The starting design is a 94-residue helical minibinder set against a DUF1735 domain-containing protein from an unclassified Hymenobacter.

Target sequence: MRFLIYLATFLVLFTACSKDKAEPAKTPPVDPNKAVITLRVTSNSTAKDVQVYILPKDGTQNDLFSYEATYNETPQEVTAKQISHRTDATFRIAGSDEFKPVPNSGKVHAELIADGQVISTLDFDTSNPPQDPTTKLYYIQRVVTIP

Starting binder sequence: SPPATPEERERYERIDERIQDLLDQMAEVQREQRAGRGGADEAEIRRRLEDLMAEQRELVEDARRQIQGDSEEAREVREKLRNAVAFLKHLVLQ

A model of the two together, with the target as the first chain:
Amino acid sequence: MRFLIYLATFLVLFTACSKDKAEPAKTPPVDPNKAVITLRVTSNSTAKDVQVYILPKDGTQNDLFSYEATYNETPQEVTAKQISHRTDATFRIAGSDEFKPVPNSGKVHAELIADGQVISTLDFDTSNPPQDPTTKLYYIQRVVTIP
Amino acid sequence: SPPATPEERERYERIDERIQDLLDQMAEVQREQRAGRGGADEAEIRRRLEDLMAEQRELVEDARRQIQGDSEEAREVREKLRNAVAFLKHLVLQ
């Protein structure tokens, strides 16, 4: 039972920290074997149901990070996860099953940032988006190696 | 936003269980894809992905009807469903 384990751990931590709950409050420790991954997203698109996400090649559903892209011309930075160096990951902008192209809607621009460095960019034209001929899903992607 | 009522929470928990069941099935398909270059039948994996896509569409439709408002509980279940949708799409596009 994951919940019971968390409760027991929490109670022990409370007892050990009798004065201040002085976690390293502002940032978790950086694992030197992993890169800190950030998504930076800008959109002048009125389209809905567009997501930006990253998933390590050997990742499960728990390793996926997604961001719902909405109209915002100011870049929005979202800290995704820490991913092991030299790991391949899929960086994608995709419409949901309900997404349809919206005439004159604009573009979603996404930057994949590893340890403060832009390592990949994607642009998704929501008025004329790429479509997979087999699945009919609308997406653009790049597989990147996390430095 | 006010917290979810007990009745809303029960609905969200049932939706969460359905999401988790889909995620567990997706994880199984992913393991088979990774082994499938020498293991499972590619046509069978494709059929299972198609079945999962249909089931997920039904779940998304049901969740739209059953999850309402802006409680933290509602936002958490919506976020989990959004992540599940993205993960299945990832498997389909492999």

All structures and outcomes here are computed predictions, and none has been measured in the laboratory.

Binder helix 3 lies across the target's strands. Its Ala86, Phe87 and His90 cover a patch formed by target Tyr53, Leu55 and Leu64, its Arg82 and Asn83 meet the polar residues alongside, and its Lys89, Val92 and Leu93 reach the region around target Leu137. From helix 1, Leu23 rests on target Gln61, while Gln30 and Arg34 hydrogen-bond to the backbone of the target's Lys57–Gly59 loop. Helix 2 contributes a salt bridge from Arg64 to target Glu98. Each variant carries substitutions in the binder and is compared with the reference, the best design up to that point.

With Gln30Thr, His90Met and Leu93Gln, predicted binding is much weaker. The variant cannot be placed reliably, so only the original contacts can guide an explanation. Threonine may be too short for Gln30's hydrogen bond to target Gly59, methionine replaces the ring lying on target Leu55, and glutamine brings a polar amide against target Leu137 and Tyr139. Any of these could contribute.

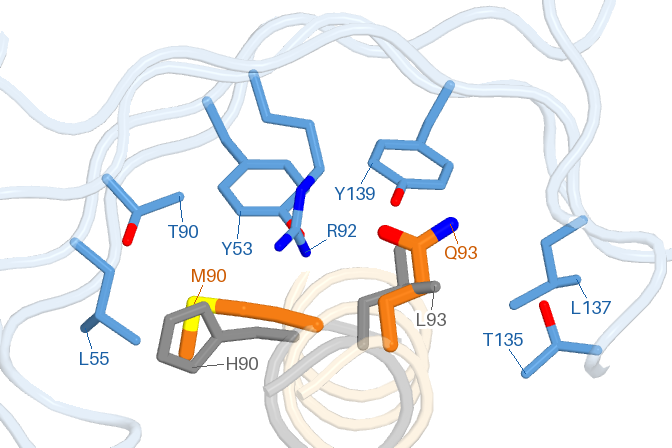
His90Met and Leu93Gln near target Leu55, Leu137 and Tyr139, overlaid on the reference pose, with old side chains gray, new ones orange and target residues blue. In every panel, a dashed line is a polar contact in that particular model; the text follows the consensus of the predictions, so the two can differ.

Arg34His, Asn83Phe and Leu93Asn together are predicted to impair binding greatly, and the binder's position becomes uncertain. Histidine lacks the reach of Arg34 toward the target loop, phenylalanine cannot reproduce Asn83's hydrogen bond to target Ser66, and asparagine offers less nonpolar surface than Leu93. Their separate effects are unknown.

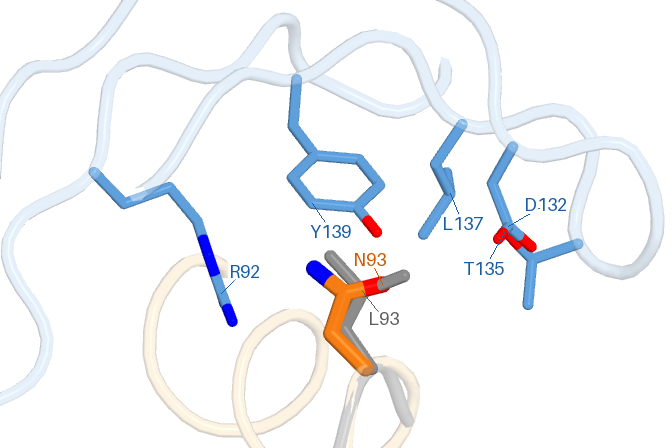
Leu93Asn near target Arg92, Leu137 and Tyr139, overlaid on the reference pose.

The combination of Arg34Gln, His90Gln and Val92Gln lowers predicted affinity, again without a dependable binding mode. Glutamine can donate hydrogen bonds, but it lacks the charge of Arg34 beside target Asp58, the flat ring of His90 on target Leu55 and the nonpolar character of Val92 on target Thr135.

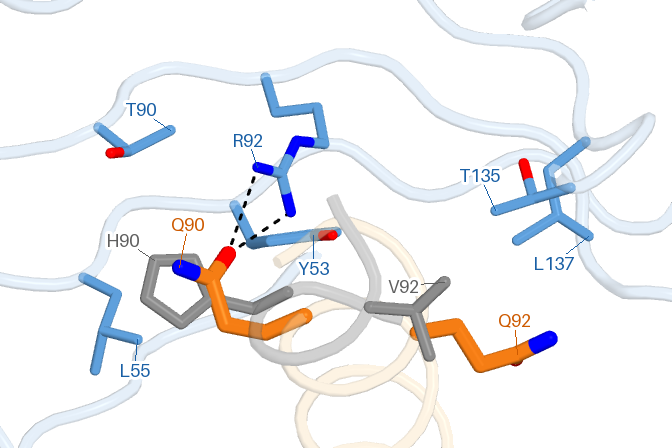
His90Gln and Val92Gln with target Tyr53, Leu55, Thr135 and Leu137.

Phe87Pro alone reduces predicted binding. In the reference, the phenyl ring nestles among target Leu55, Thr60, Gln61 and Leu64; the variant yields no trustworthy arrangement. Proline removes that ring and also lacks the backbone NH needed within a helix, so lost packing and distortion of helix 3 are both plausible causes.

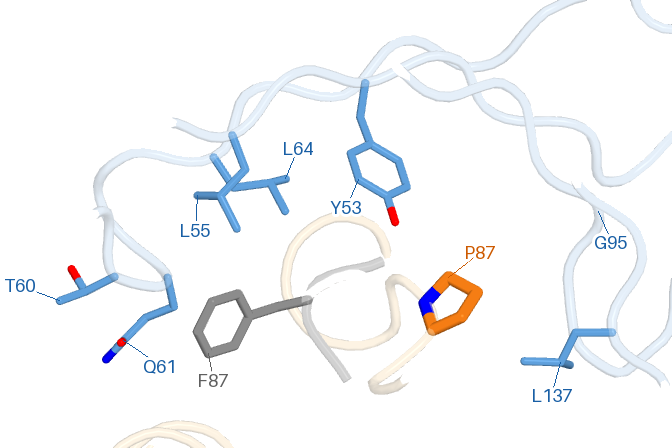
Phe87Pro near target Leu55, Thr60, Gln61 and Leu64, overlaid on the reference pose.

Leu23Phe, Met53Arg and Val92Leu are expected to enhance affinity substantially, and this variant becomes the reference. Met53 in helix 2 had no consistent partner, whereas Arg53 forms a salt bridge with target Asp97, lies against Leu137 and hydrogen-bonds to the backbone of Thr135. Leu92 adds target Leu137 to the Thr135 contact that valine made, and Phe23 keeps the contact with target Gln61.

Nearby, binder Arg57 settles against target Asp97, binder Lys89 trades its hydrogen bond to target Gly95 for one to Gln51, and binder Arg64 loses its salt bridge to Glu98. Pairing arginine with the acidic loop is an attractive explanation, although no substitution is isolated here.

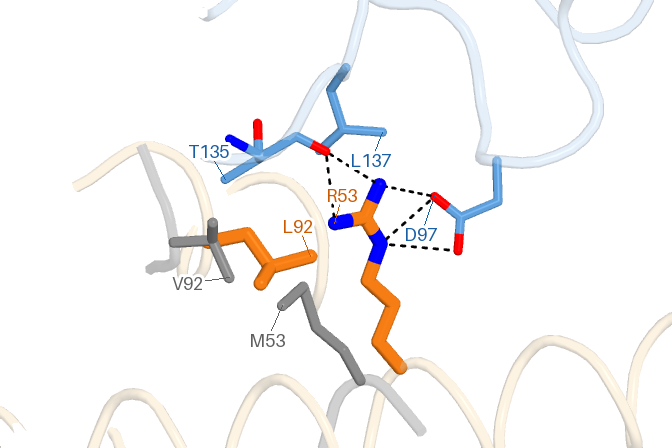
Met53Arg and Val92Leu with target Asp97, Thr135 and Leu137.

After Arg57Trp, predicted affinity is far lower. This helix 2 arginine formed a salt bridge with target Asp97. Tryptophan lies against both Asp97 and Glu98 but cannot complement their charge, and the return of binder Arg64's salt bridge to Glu98 does not make up the difference. The position appears to need positive charge more than bulk.

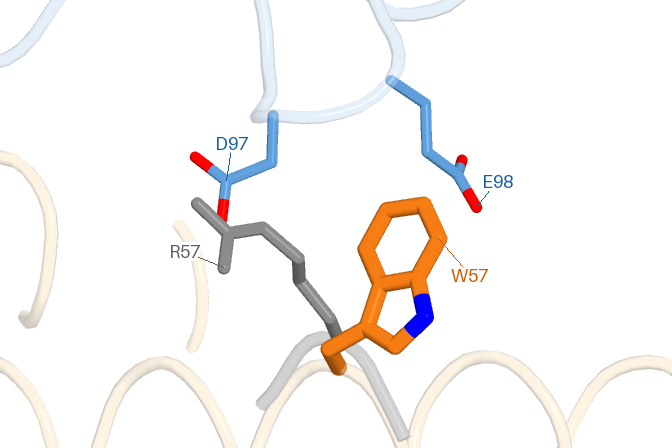
Arg57Trp with target Asp97 and Glu98.

Glu17Ala leaves predicted binding essentially unchanged and is not carried forward. Neither side chain at this helix 1 position makes a lasting contact with the target, consistent with a site outside the interface.

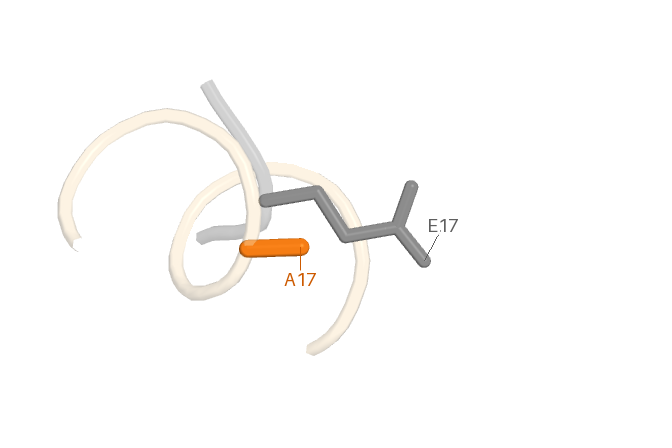
Glu17Ala, with no target residue close enough to be drawn.

For Gln56Tyr, Arg82Asn and Leu93Ser, predicted binding is sharply reduced. Each new residue does find a partner: Tyr56 leans on target Asp97, which glutamine only grazed, Asn82 hydrogen-bonds to target Gln51 and Glu68, and Ser93 hydrogen-bonds to target Arg92. However, the packing of Arg82 is gone, and serine retains target Tyr139 while giving up leucine's contacts with Asp132 and Leu137. Exposed hydrogen bonds, which compete with water, may be poor compensation for that buried surface.

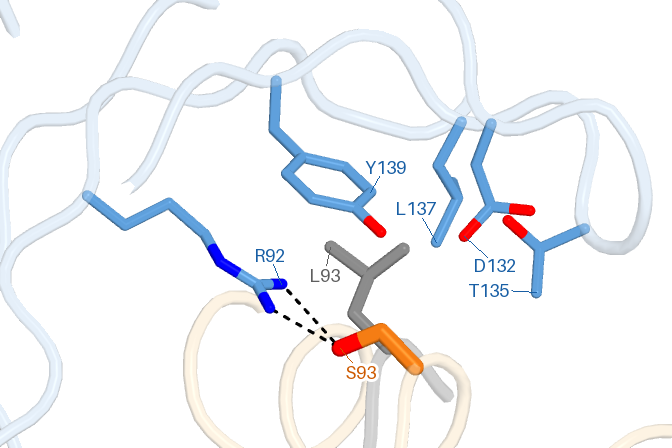
Leu93Ser with target Arg92, Asp132, Leu137 and Tyr139.

Introducing Val85Ile, Leu92Asn and Leu93His makes predicted binding much weaker and leaves the complex poorly defined. Val85 only brushed target Ser96, but both leucines lay against target Leu137. Making this pair polar probably disrupts the nonpolar contact at the end of helix 3, though a contribution from Ile85 cannot be excluded.

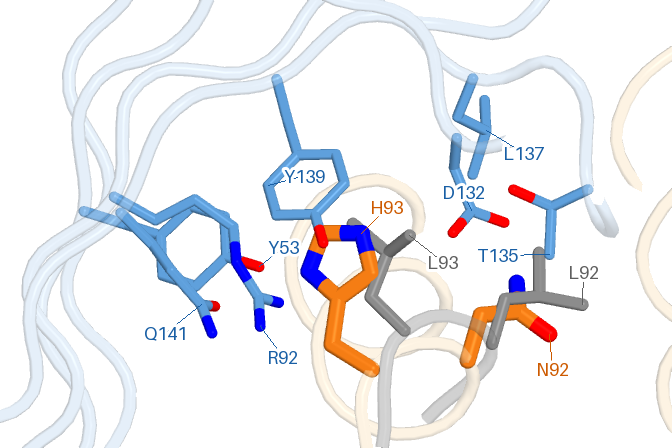
Leu92Asn and Leu93His near target Thr135, Leu137 and Tyr139, overlaid on the reference pose.

Ala27Asn, Arg57Glu and Arg82Asp are predicted to impair binding severely, and no convincing placement emerges. Ala27 had only a marginal contact with target Gln61. The other two substitutions reverse charges that faced target Asp97 and Glu68, respectively, so repulsion between carboxylates is a likely factor.

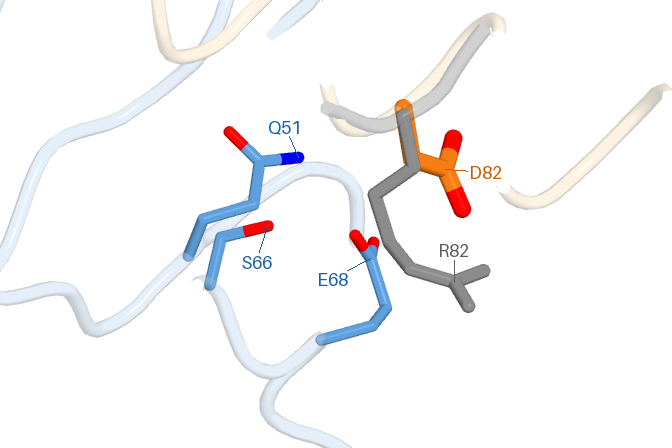
Arg82Asp near target Gln51, Ser66 and Glu68, overlaid on the reference pose.

When Ala86Lys, Phe87Val and Leu92Ile are combined, predicted affinity falls steeply, with the binder's orientation in doubt. Lysine puts a long, charged chain where a methyl group met target Tyr53, and valine probably cannot span target Leu55, Thr60 and Gln61 as Phe87 did. Isoleucine changes the shape presented to target Thr135 and Leu137, with an effect that cannot be separated from the others.

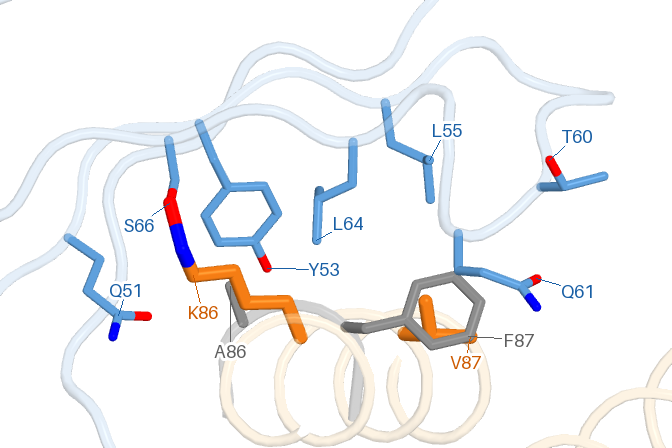
Ala86Lys and Phe87Val with target Tyr53, Leu55, Gln61 and Leu64.

Ala86Tyr on its own is expected to reduce affinity greatly. Alanine sat against target Tyr53, whereas tyrosine contacts target Gln51, Leu64 and Ser66. Elsewhere, binder Arg53 and Arg57 lose their packing on target Asp97, and binder Lys89 leaves Ala94. The large ring seems to prevent helix 3 from seating as before, which suggests that a small residue here preserves contacts some distance away.

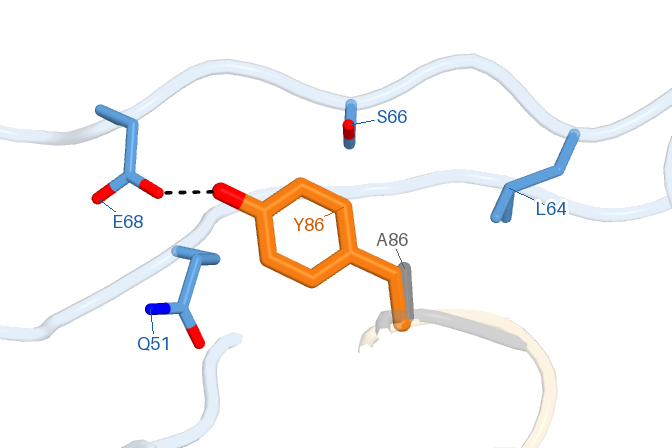
Ala86Tyr with target Gln51, Leu64, Ser66 and Glu68, the reference binder overlaid on the new pose.

With Phe23Lys, Asn83Asp and Phe87Arg, predicted binding is greatly reduced and the variant's contacts cannot be assigned. Both rings that lay against target Gln61 give way to flexible cations, and Arg87 would bring charge next to target Leu55, where shedding water is likely to be costly. Aspartate could still accept a hydrogen bond from target Ser66 but, unlike Asn83, has no side-chain donor.

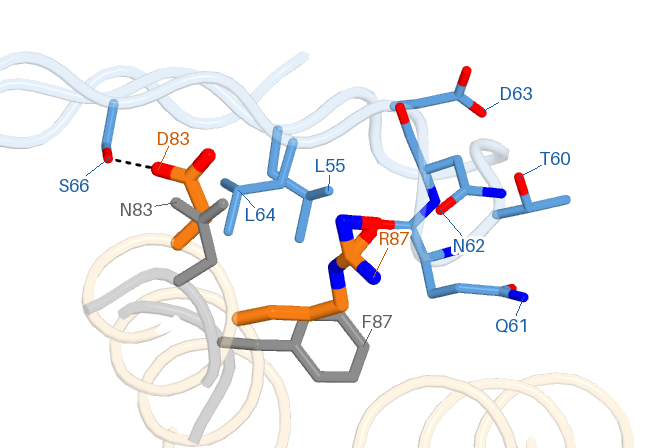
Asn83Asp and Phe87Arg with target Leu55, Gln61, Leu64 and Ser66.

The set of Arg53Met, Lys89Tyr and His90Ser gives far lower predicted affinity. Methionine scarcely reaches target Asp97, forfeiting arginine's salt bridge and its hydrogen bond to Thr135. Serine largely withdraws from the target Tyr53 and Leu55 surface that histidine covered. Tyr89 exchanges lysine's hydrogen bonds to target Gln51 and Ala94 for one to the Asp97 backbone and still contacts Ser96 and Leu137, so its own effect is unclear.

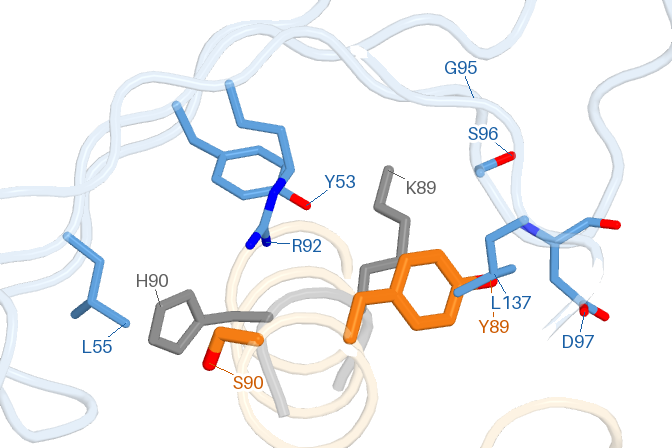
Lys89Tyr and His90Ser with target Tyr53, Leu55, Ser96, Asp97 and Leu137.

Lys89Ile is predicted to improve binding by a wide margin, and this variant takes over as the reference. Lysine hydrogen-bonded to target Gln51 and the Ala94 backbone while lying along Ala94, Ser96 and Leu137. Isoleucine keeps only the packing on Ala94 and Ser96, but binder His90 gains a hydrogen bond to target Tyr53, and binder Val60 now meets Glu98. A compact nonpolar side chain may avoid the cost of partly burying a charge and let its neighbours fit more closely.

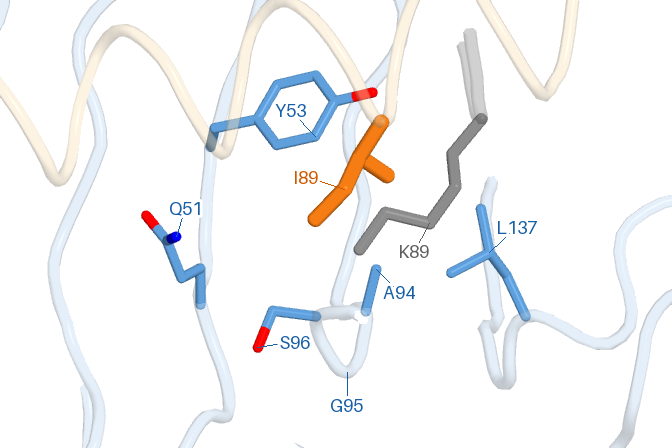
Lys89Ile with target Gln51, Tyr53, Ala94, Ser96 and Leu137.

Arg46Gln, Arg53Met and Ile89Leu make predicted binding weaker. Position 46 stays clear of the target with either residue. Leu89 keeps isoleucine's partners and adds target Leu137, but Met53 again gives up the salt bridge to target Asp97. Binder Val60 and Leu93 also lose their contacts with target Glu98 and Asp132, respectively. The missing arginine at 53 is a reasonable suspect, although the change in branching at 89 may matter too.

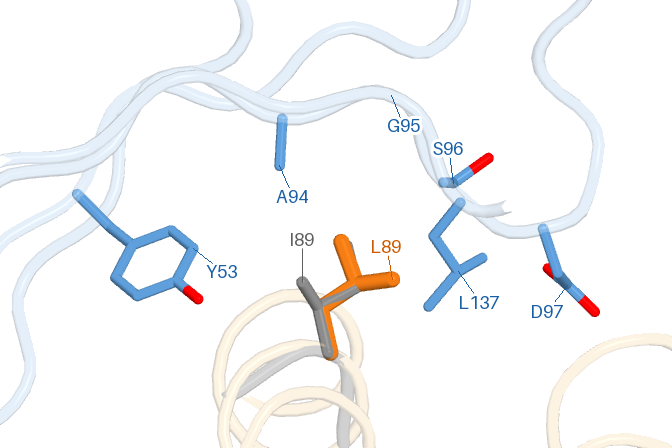
Ile89Leu with target Ala94, Ser96, Asp97 and Leu137.

For Arg53Gln, Glu72Asp and Val85Phe, predicted affinity is much lower. Neutral Gln53 only skims target Asp97 and Leu137, and Asp72 loses a faint contact with target Leu7. Phe85 gains packing along target Gly95, Ser96 and Asp97, but binder Arg34, Arg64 and Arg82 lose interactions with target Lys57, Asp49 and Tyr67, respectively. The ring may crowd the loop just as its pairing with Arg53 is removed. Binder Arg64 returns to target Glu98, as in several other variants with weaker predicted binding, so that salt bridge is not in itself a sign of a better fit.

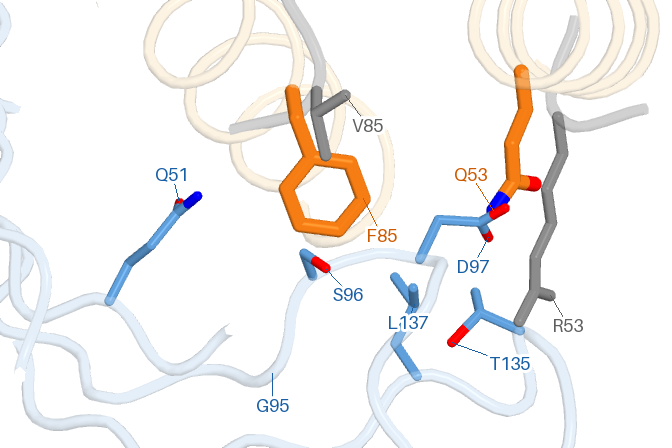
Arg53Gln and Val85Phe with target Gly95, Ser96, Asp97 and Leu137.

Glu76Tyr, Arg82Leu and Val85Leu are expected to reduce affinity considerably, and the binder shifts on the target. Arg82 lay along target Gln51, Tyr67 and Glu68 and hydrogen-bonded to Gln51 and the Ser66 backbone; leucine keeps only a slight contact with Gln51. Tyr76 and Leu85 lose the marginal contacts of the residues they replace. Removal of the arginine from this polar strand edge is the most evident change, though it is not tested alone.

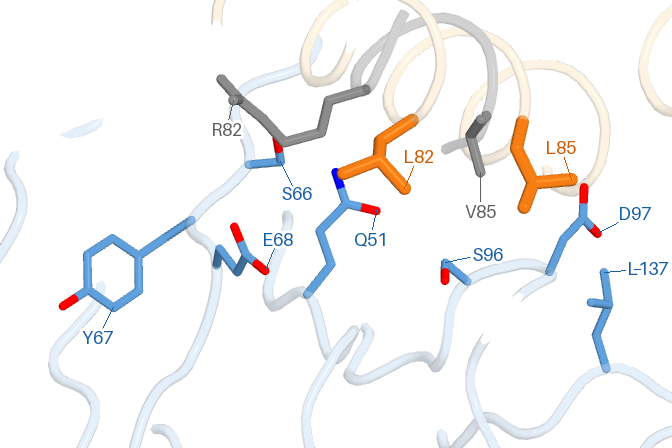
Arg82Leu and Val85Leu with target Gln51, Ser66, Tyr67, Glu68 and Ser96.

The best design overall carries Leu23Phe, Met53Arg, Lys89Ile and Val92Leu. Its interface is modelled with confidence, and its predicted binding is much stronger than that of the starting design.

Final binder sequence: SPPATPEERERYERIDERIQDLFDQMAEVQREQRAGRGGADEAEIRRRLEDLRAEQRELVEDARRQIQGDSEEAREVREKLRNAVAFLIHLLLQ

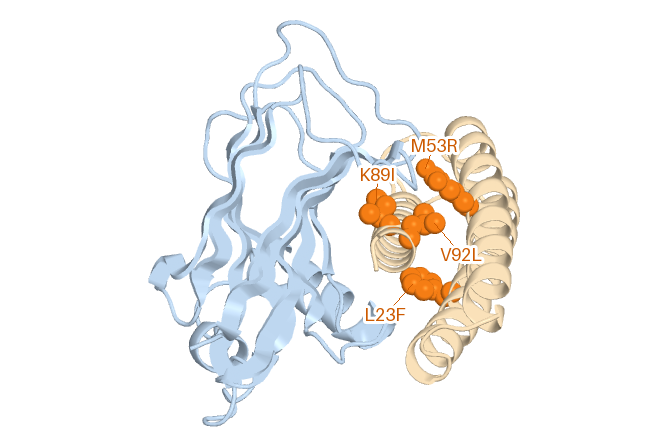
The final complex, with the target pale blue, the binder pale orange and side chains that differ from the start shown as orange spheres.

The predictions favor a closely seated, largely nonpolar face on helix 3. This means a small residue at binder position 86 over target Tyr53, phenylalanine at 87 among target Leu55, Gln61 and Leu64, and isoleucine at 89 against target Ala94 and Ser96. Histidine at 90 and leucines at 92 and 93 complete the face, although their support comes only from combined substitutions.

Around that face, the predictions favor long, positively charged side chains: binder Arg57 and probably Arg53 at target Asp97, and probably Arg82 beside target Glu68. Binder Phe23, Gln30 and Arg34 maintain the contacts with the target stretch from Lys57 to Gln61, and binder Asn83 supplies the hydrogen bond to Ser66. The changes to avoid are bulk at 86, proline within helix 3, polar replacements at 87, 92 and 93, and neutral or acidic residues in place of the arginines facing target Asp97. On this target, a new contact or hydrogen bond is a poor guide to predicted affinity unless the surrounding fit is preserved.